Designing a nanobody against a glyoxalase I family protein

The target is a lactoylglutathione lyase/glyoxalase I family protein from rosid plants: MAAAEGVSLNHIARESTDVKRLSKFYQEMFGFEEVETPDFGELKIIWLRLPSSSLLIHLIQHSNGELAPSSSIPVKDPSHIRLGHHLCFSISNLHSFHNTLKDKGIETFETTNGNIKRVFFYDPDGNELEVFASIEDSS

The starting binder is a nanobody, numbered sequentially along its chain: EVQLVESGGGLVQAGGSLRLSCAASGSISNTFAMGWYRQAPGKQRVVVASILSTGRKFYSNSVKGRFTISRDNAKNTVYLQMNSLKPEDTAVYYCWLFRYTAKYYWGQGTQVTVSS

Here is the predicted structure of the unmutated complex.
């Protein structure tokens, strides 16, 4: 059986207990922008686009009382966070950004492999995030 | 690109019925939802009804129970059956299509006029 052809990443979806809070977090931390969506009544959604790429994230609010947040809320010790299911962003201002996380009281876990520092933390819904400093090509 | 063509508008007496159609053509495989909004003279446009690609339907409170949205996937056409029409339903009705990539497409609009 051959692999699928013409593959492209269309979007990533995330359930949230509070899509407005999660949207604000991604906008403030990573510069995502909300895109216009139709009003679907009780179906609360916010869609975000990262302006520098084609990445689109669909935030979908849990129905009232139908799904509770998982009891797998992030562990207190970041060194035990799950590394398999997360988003990783390369950024140009890791030192400044890491200080911003500390100033906001966001617990972080750091690793260093060679000269590459990586910082892990959670968004307000407990989704794991990773950032590291990009090594910009001088073109 | 996507093109949307509405039809079925017209003049009808209160209590009557109309069926609007919206035929979609072009690159429609990435469709998240289709639906209708309307704009009455001097008012802001409002969503009337929508249908997700999954078949889930949504209606504004002002039309719930009177209007029914449906989709014919083979024809890529969405319908709005409007029953028990009232003068306040008078508006230009616009079909829209919304992609999973957050791109909107709009039709040209069709006039619905409900006389008392």
């Amino acid at each position: 059986m051959a692999a699928a052809e013409g593959v492209s990443l269309n979007h990533i979806a995330r359930e949230s207990t509070d899509v407005k809070r999660l949207s604000k977090f991604y906008q403030e931390m990573f510069g995502f922008e909300e895109v216009e969506t139709p009003d679907f009544g009780e179906l609360k959604i916010i869609w975000l686009r990262l302006p520098s790429s084609s990445l689109l994230i669909h935030l979908i609010q849990h129905s009232n009382g139908e799904l509770a947040p998982s009891s797998s809320i992030p562990v207190k010790d970041p060194s035990h966070i799950r590394l398999g299911h997360h988003l990783c962003f390369s950024i140009s201002n890791l030192h400044s950004f890491h200080n911003t996380l500390k100033d906001k009281g966001i617990e972080t876990f750091e690793t260093t492999n060679g000269n590459i520092k990586r910082v892990f933390f959670y968004d307000p819904d407990g989704n794991e995030l990773e950032v590291f400093a990009s090594i910009e090509d001088s073109s | 690109e996507v093109q949307l063509v509405e039809s079925g508008g017209g003049l009808v007496q209160a209590g009557g019925s109309l069926r609007l159609s919206c035929a979609a053509s072009g690159s429609i495989s990435n469709t998240f939802a289709m639906g209708w909004y309307r704009q009455a003279p001097g008012k802001q446009r409002v969503v009337v009804a929508s249908i997700l690609s999954t078949g889930r339907k949504f209606y504004s409170n002002s039309v719930k129970g009177r209007f029914t949205i449906s989709r014919d996937n083979a024809k890529n056409t969405v319908y709005l059956q409007m029953n028990s029409l009232k003068p306040e339903d008078t508006a230009v009705y616009y079909c829209w299509l919304f992609r999973y990539t957050a791109k909107y497409y709009w039709g040209q609009g069709t006039q619905v006029t409900v006389s008392s």

The site combines a target loop running from V35 to L43, strand residues W47, R49, L56 and H58, and nearby N10 and H11. The loop mixes acidic side chains with nonpolar P38 and F40. All three of the binder's variable loops, CDR1, CDR2 and CDR3, reach this surface.

All structures and binding changes here come from a computational model, and none is measured. Each round alters the working design, the best sequence so far.

Round 1. W96M replaces a CDR3 tryptophan that rests on target P38 and F40. Checked in silico, it looks like a wash and is not kept. Methionine retains P38 but loses F40, as do binder L52 and F58. New contacts, including a hydrogen bond from binder Y37 to the target's D39 backbone, may compensate.

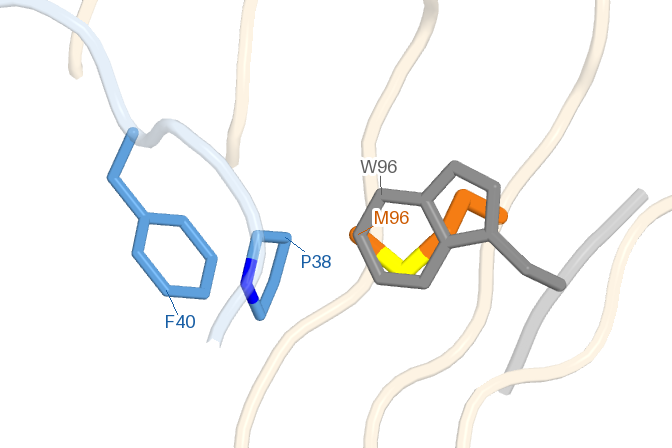
W96M beside target P38 and F40, with the old side chain gray, the new one orange and target residues blue. Throughout, dashed lines are the polar contacts of just the one model drawn; the text goes by what most predictions agree on, which may be fewer bonds.

Round 2. F58I changes a CDR2 ring lying against target F40, E42 and L43, while Y100T changes a CDR3 ring touching target H11 and H58. The pair seems to do nothing to predicted binding and is set aside. Isoleucine keeps F40 and L43. Threonine keeps H11 and the backbone hydrogen bond to H58, and adds a hydrogen bond to target N10. Neither ring appears essential.

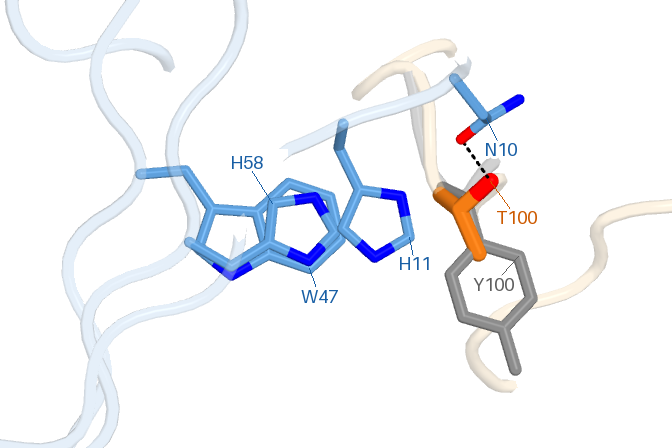
Y100T with target N10, H11, W47 and H58.

Round 3. N30S shortens a CDR1 residue that hydrogen-bonds to target N10. The modelled interaction loses strength against the working design, so asparagine stays. The variant has no reliable placement on the target. Serine may be too short to make the same bond.

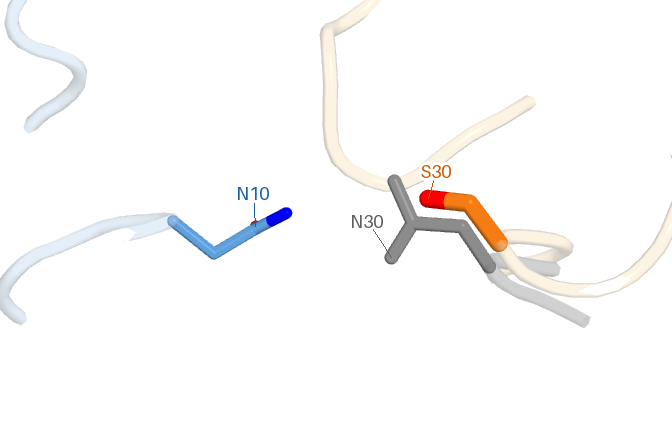
N30S beside target N10.

Round 4. Y100F removes the hydroxyl from the ring near target H11 and H58, and A102G removes a CDR3 methyl group nestled among target V35, W47 and L56. The pair is classified as strongly affinity-reducing in the prediction and is dropped. No dependable complex emerges. Since round 2 tolerates losing the tyrosine, suspicion falls on glycine, which fills less space and loosens the loop, but neither change is tested alone.

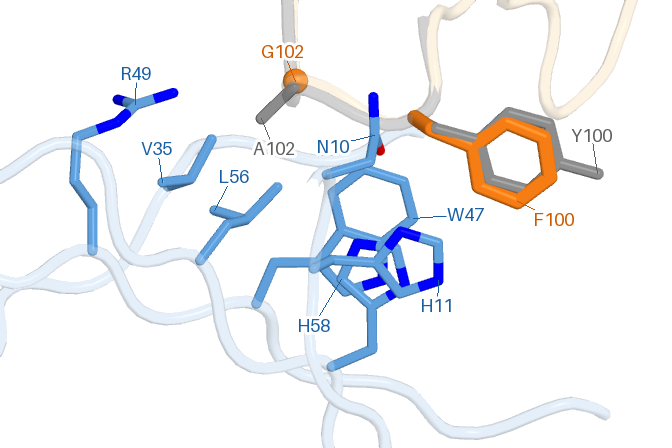
Y100F and A102G among target H11, V35, W47, L56 and H58.

Round 5. R56K alters a CDR2 arginine that grazes target E42 and L43, and F98W enlarges a CDR3 ring touching target E36, T37, P38 and W47. Predicted affinity falls sharply relative to the working design, which stands. The model cannot settle on a binding position. Tryptophan may crowd this enclosed spot, although lysine could also contribute.

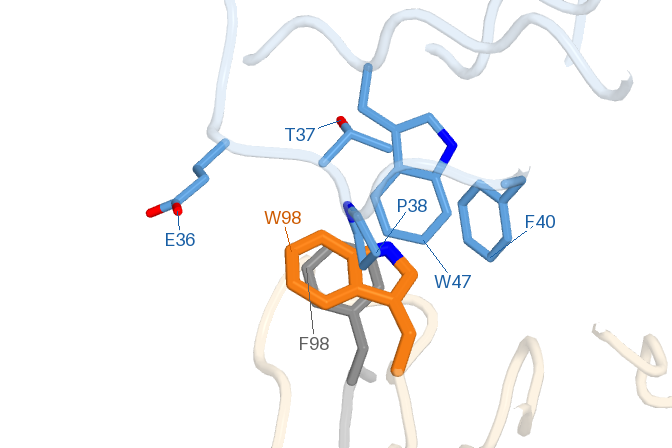
F98W with target E36, T37, P38, F40 and W47.

Round 6. S50R puts a long, charged side chain where a CDR2 serine touches target F40. Y104H changes a CDR3 tyrosine lying on target E36 and P38. Checked in silico, the pair looks like a major downgrade and is discarded. The binding geometry becomes uncertain. Burying a charge beside F40 could be costly, but the two effects cannot be separated.

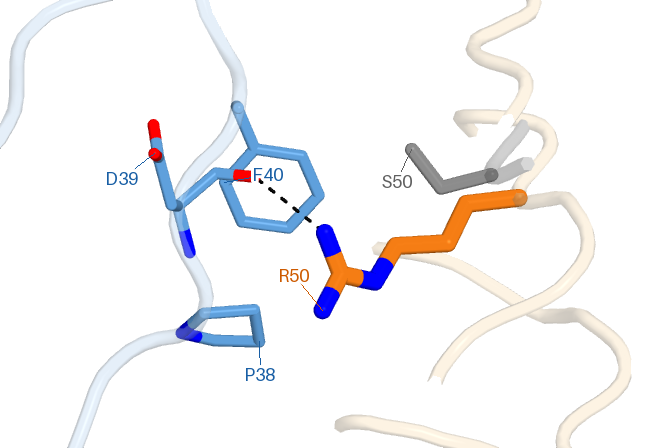
S50R near target P38, D39 and F40.

Round 7. S50Q replaces the same serine beside target F40 with a longer, neutral residue. The change seems to make no difference to predicted binding, and serine stays. Glutamine keeps the F40 contact and hydrogen-bonds to the target's D39 backbone. That bond may only repay the cost of taking a flexible, polar group out of water.

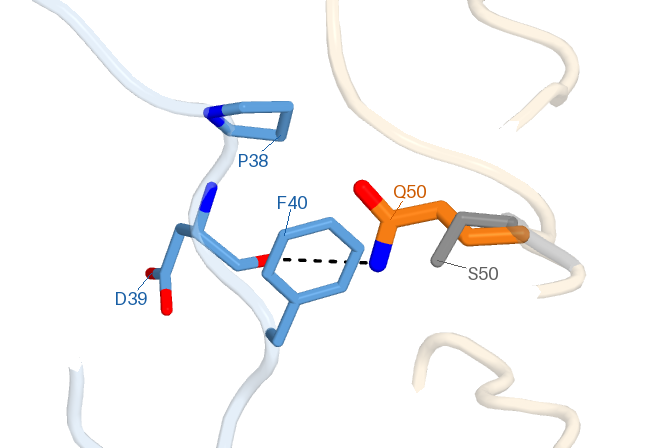
S50Q near target P38, D39 and F40.

Round 8. F58L, F98L and Y100L put leucine in place of three binder rings, which touch target F40, E42 and L43; E36 through P38 and W47; and H11 and H58, respectively. T101N changes a CDR3 residue whose backbone bonds to target R49. The modelled interaction gains strength, and this becomes the working design. Binder L58 keeps its partners, L98 trades E36 for F40, and V47 reaches target P38. The backbone bonds to H58 and R49 survive. Leucine may fit more easily while staying hydrophobic, though no single change can be credited.

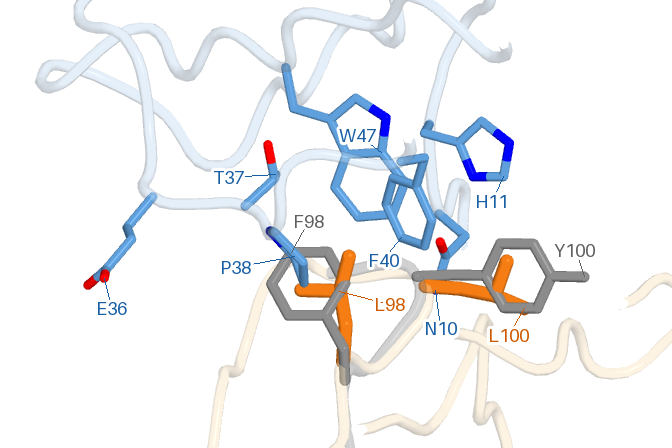
F98L and Y100L with target H11, T37, P38, F40 and W47.

Round 9. F32T replaces a CDR1 phenylalanine that contacts both F40 and W47 of the target. The predicted classification is strongly affinity-reducing, so phenylalanine stays. No trustworthy arrangement is found. Small, polar threonine probably cannot span the two aromatic side chains.

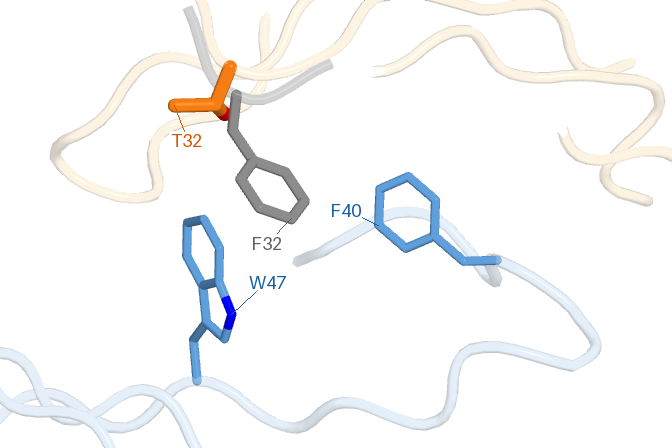
F32T laid onto the working design's pose, beside target F40 and W47.

Round 10. F32M offers a flexible, hydrophobic side chain in place of that ring between target F40 and W47. Computed affinity drops far below that of the working design, which is retained. Again the model finds no convincing fit. Hydrophobicity alone seems insufficient, suggesting that the ring's flat, rigid shape matters.

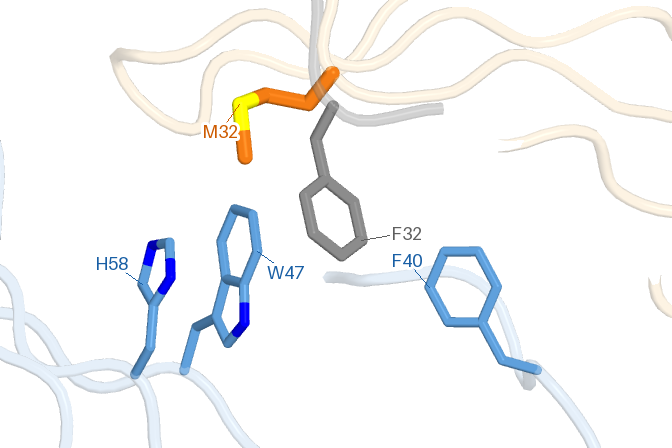
F32M laid onto the working design's pose, near target F40, W47 and H58.

Round 11. N101R changes the CDR3 residue that holds target R49 through its backbone. Checked in silico, it looks like a severe downgrade and is not adopted. The variant cannot be placed with confidence. Threonine and asparagine both allow the bond, whereas arginine may crowd the site or be repelled by R49.

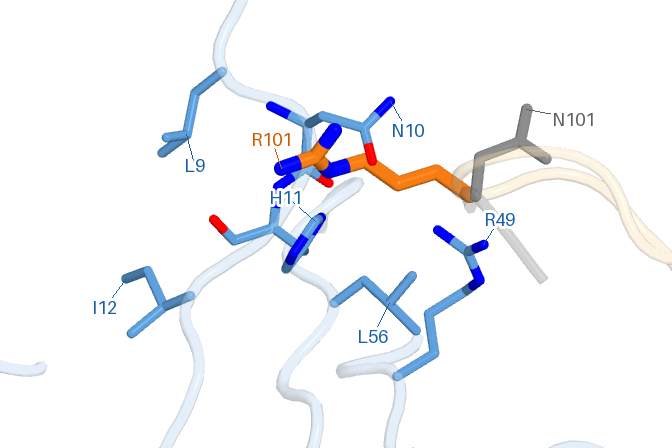
N101R laid onto the working design's pose, near target N10, H11, R49 and L56.

Round 12. F32S puts serine in place of the binder ring touching target F40 and W47. The change seems to hurt predicted binding badly and is dropped. With no reliable complex, it echoes threonine and methionine: removing the ring probably leaves a gap in an aromatic cluster.

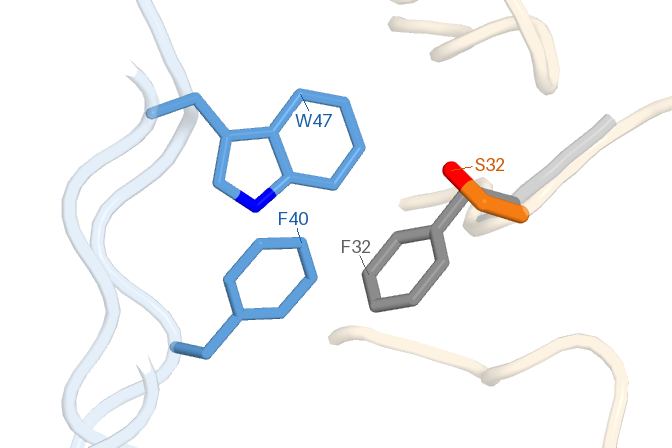
F32S laid onto the working design's pose, beside target F40 and W47.

Round 13. R56E reverses the charge of a binder arginine that now forms a salt bridge with target E42. L98R replaces the leucine enclosed by target T37, P38, F40 and W47. The modelled interaction loses much of its strength, and neither change is kept. No clear binding mode remains. Either could be responsible, since one sets acid against acid and the other puts a charge in a largely nonpolar pocket.

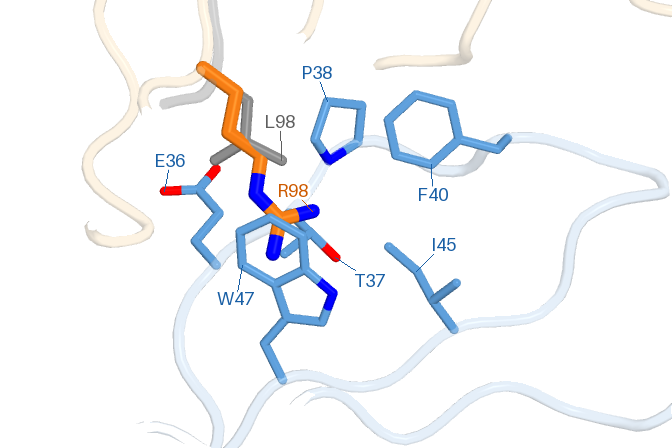
L98R laid onto the working design's pose, among target T37, P38, F40 and W47.

Round 14. A33G in CDR1 and L58V in CDR2 trim residues touching target F40, with L58 also reaching E42 and L43. In CDR3, R99T changes a residue skimming target W47, and Y104L changes the ring on E36, T37 and P38. The set is classified as affinity-neutral by the model and is not kept. Glycine loses steady contact, valine retains only F40, and the salt bridge from binder R56 disappears. Binder Y37, however, now touches target P38 and bonds to the D39 backbone, so gains and losses may cancel.

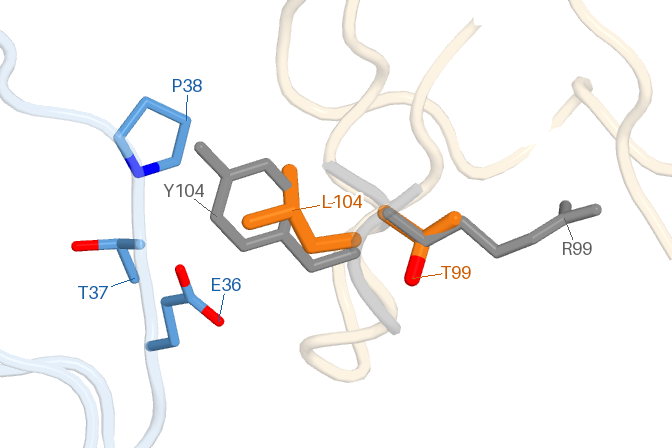
Y104L and R99T, with target E36, T37 and P38.

Round 15. K103E reverses a CDR3 charge with no steady target partner, and Y104L again replaces the ring on target E36, T37 and P38. Predicted affinity increases, and both changes enter the working design. Binder E103 has no steady partner either, while L104 keeps E36 and P38. As in round 14, binder Y37 engages P38 and D39 while V47 leaves P38. The smaller leucine may let the target loop settle against the binder's framework, but its effect is not isolated.

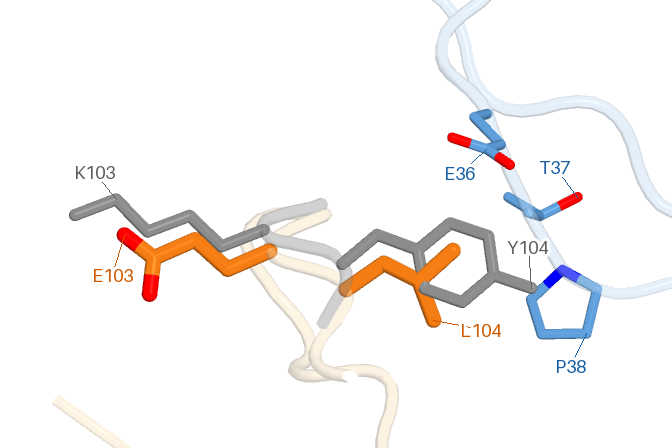
Y104L and K103E, with target E36, T37 and P38.

Round 16. F32L replaces the ring on target F40 and W47, and S50G trims another F40 contact. R56L removes the salt bridge partner of target E42, and L100V shortens the residue at target H11 and H58. Checked in silico, the set looks like a large downgrade and is discarded. No credible pose results. Earlier results at binder position 32 make F32L a likely contributor, though the others may add to the loss.

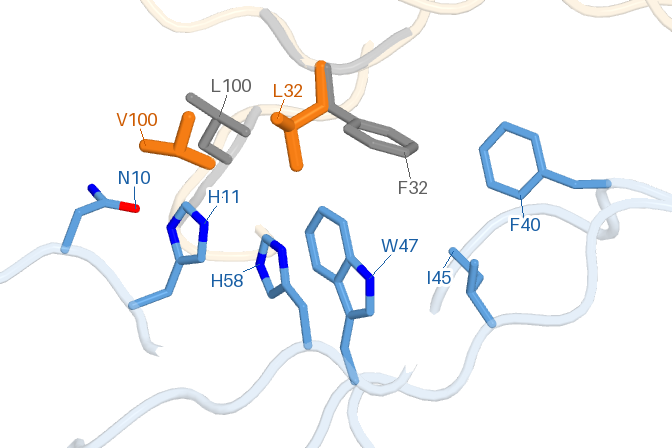
L100V and F32L laid onto the working design's pose, near target H11, F40, W47 and H58.

Round 17. S53D adds a negative charge at a CDR2 position with no steady target contact. The change seems to help predicted binding and joins the working design. Aspartate makes no lasting contact either, so the contacts do not explain the gain. An effect on the loop's shape is possible.

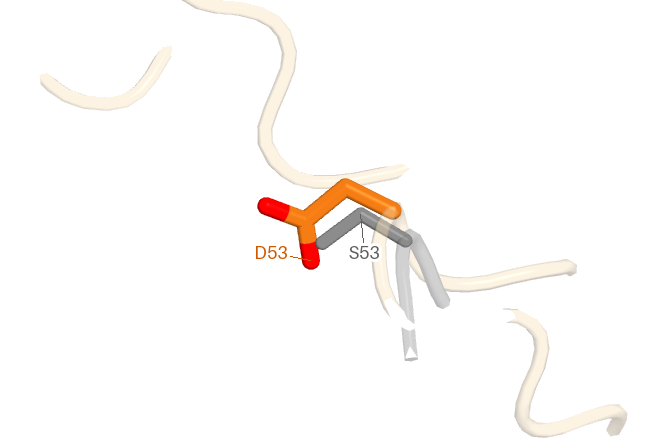
S53D, with no target residue close enough to be drawn.

Round 18. S50W puts a bulky ring in place of the serine beside target F40. The modelled interaction loses strength against the working design, so serine stays. Tryptophan touches F40 and L43, but binder L58 loses both, and the R56 salt bridge to target E42 breaks. Glutamine is tolerated here, so this broader, rigid side chain probably displaces useful neighbors.

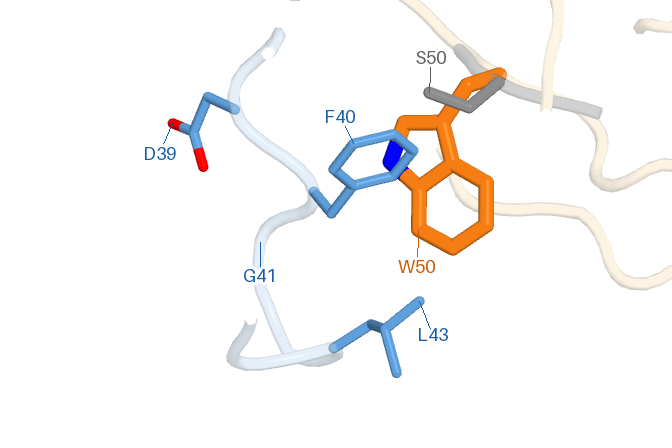
S50W with target D39, F40, G41 and L43.

The best design comes from round 17 and carries S53D, F58L, F98L, Y100L, T101N, K103E and Y104L. It is predicted to bind far better than the start, with moderate confidence in its modelled interface.

Its sequence is: EVQLVESGGGLVQAGGSLRLSCAASGSISNTFAMGWYRQAPGKQRVVVASILDTGRKLYSNSVKGRFTISRDNAKNTVYLQMNSLKPEDTAVYYCWLLRLNAELYWGQGTQVTVSS

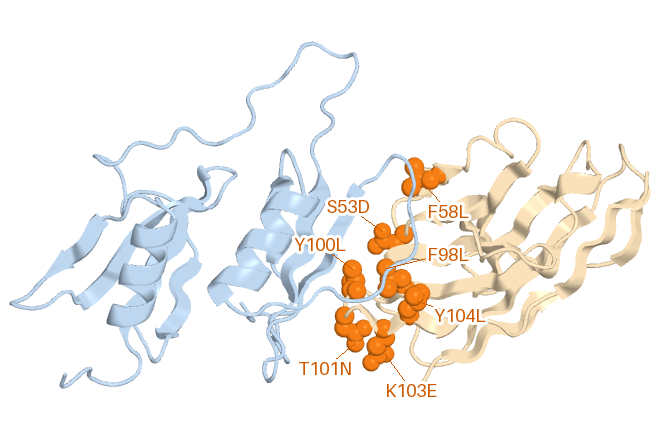
The final complex, with the target pale blue, the binder pale orange and side chains that differ from the start as orange spheres.

The predictions favor a close, mostly nonpolar fit around target P38, F40 and W47. The clearest preference is phenylalanine at binder position 32, spanning F40 and W47. Binder A33, S50, L52 and W96 complete the packing around F40, and A102 sits among target V35, W47 and L56. Leucine suits binder positions 58, 98, 100 and 104, although each arrives with other changes.

Polar contacts border this core: binder Y37 bonds to the target's D39 backbone, R56 pairs with E42, and the backbone at 100 and 101 holds H58 and R49. The model also favors asparagine over serine at binder position 30 and aspartate over serine at 53, though neither has a steady target contact in the final complex.

Above all, the predictions argue against losing the ring at binder position 32, and also against arginine at 101 or tryptophan at 50. Evidence from combined changes adds more tentative warnings against arginine at 50, tryptophan or arginine at 98, glycine at 102 and replacing the arginine at 56.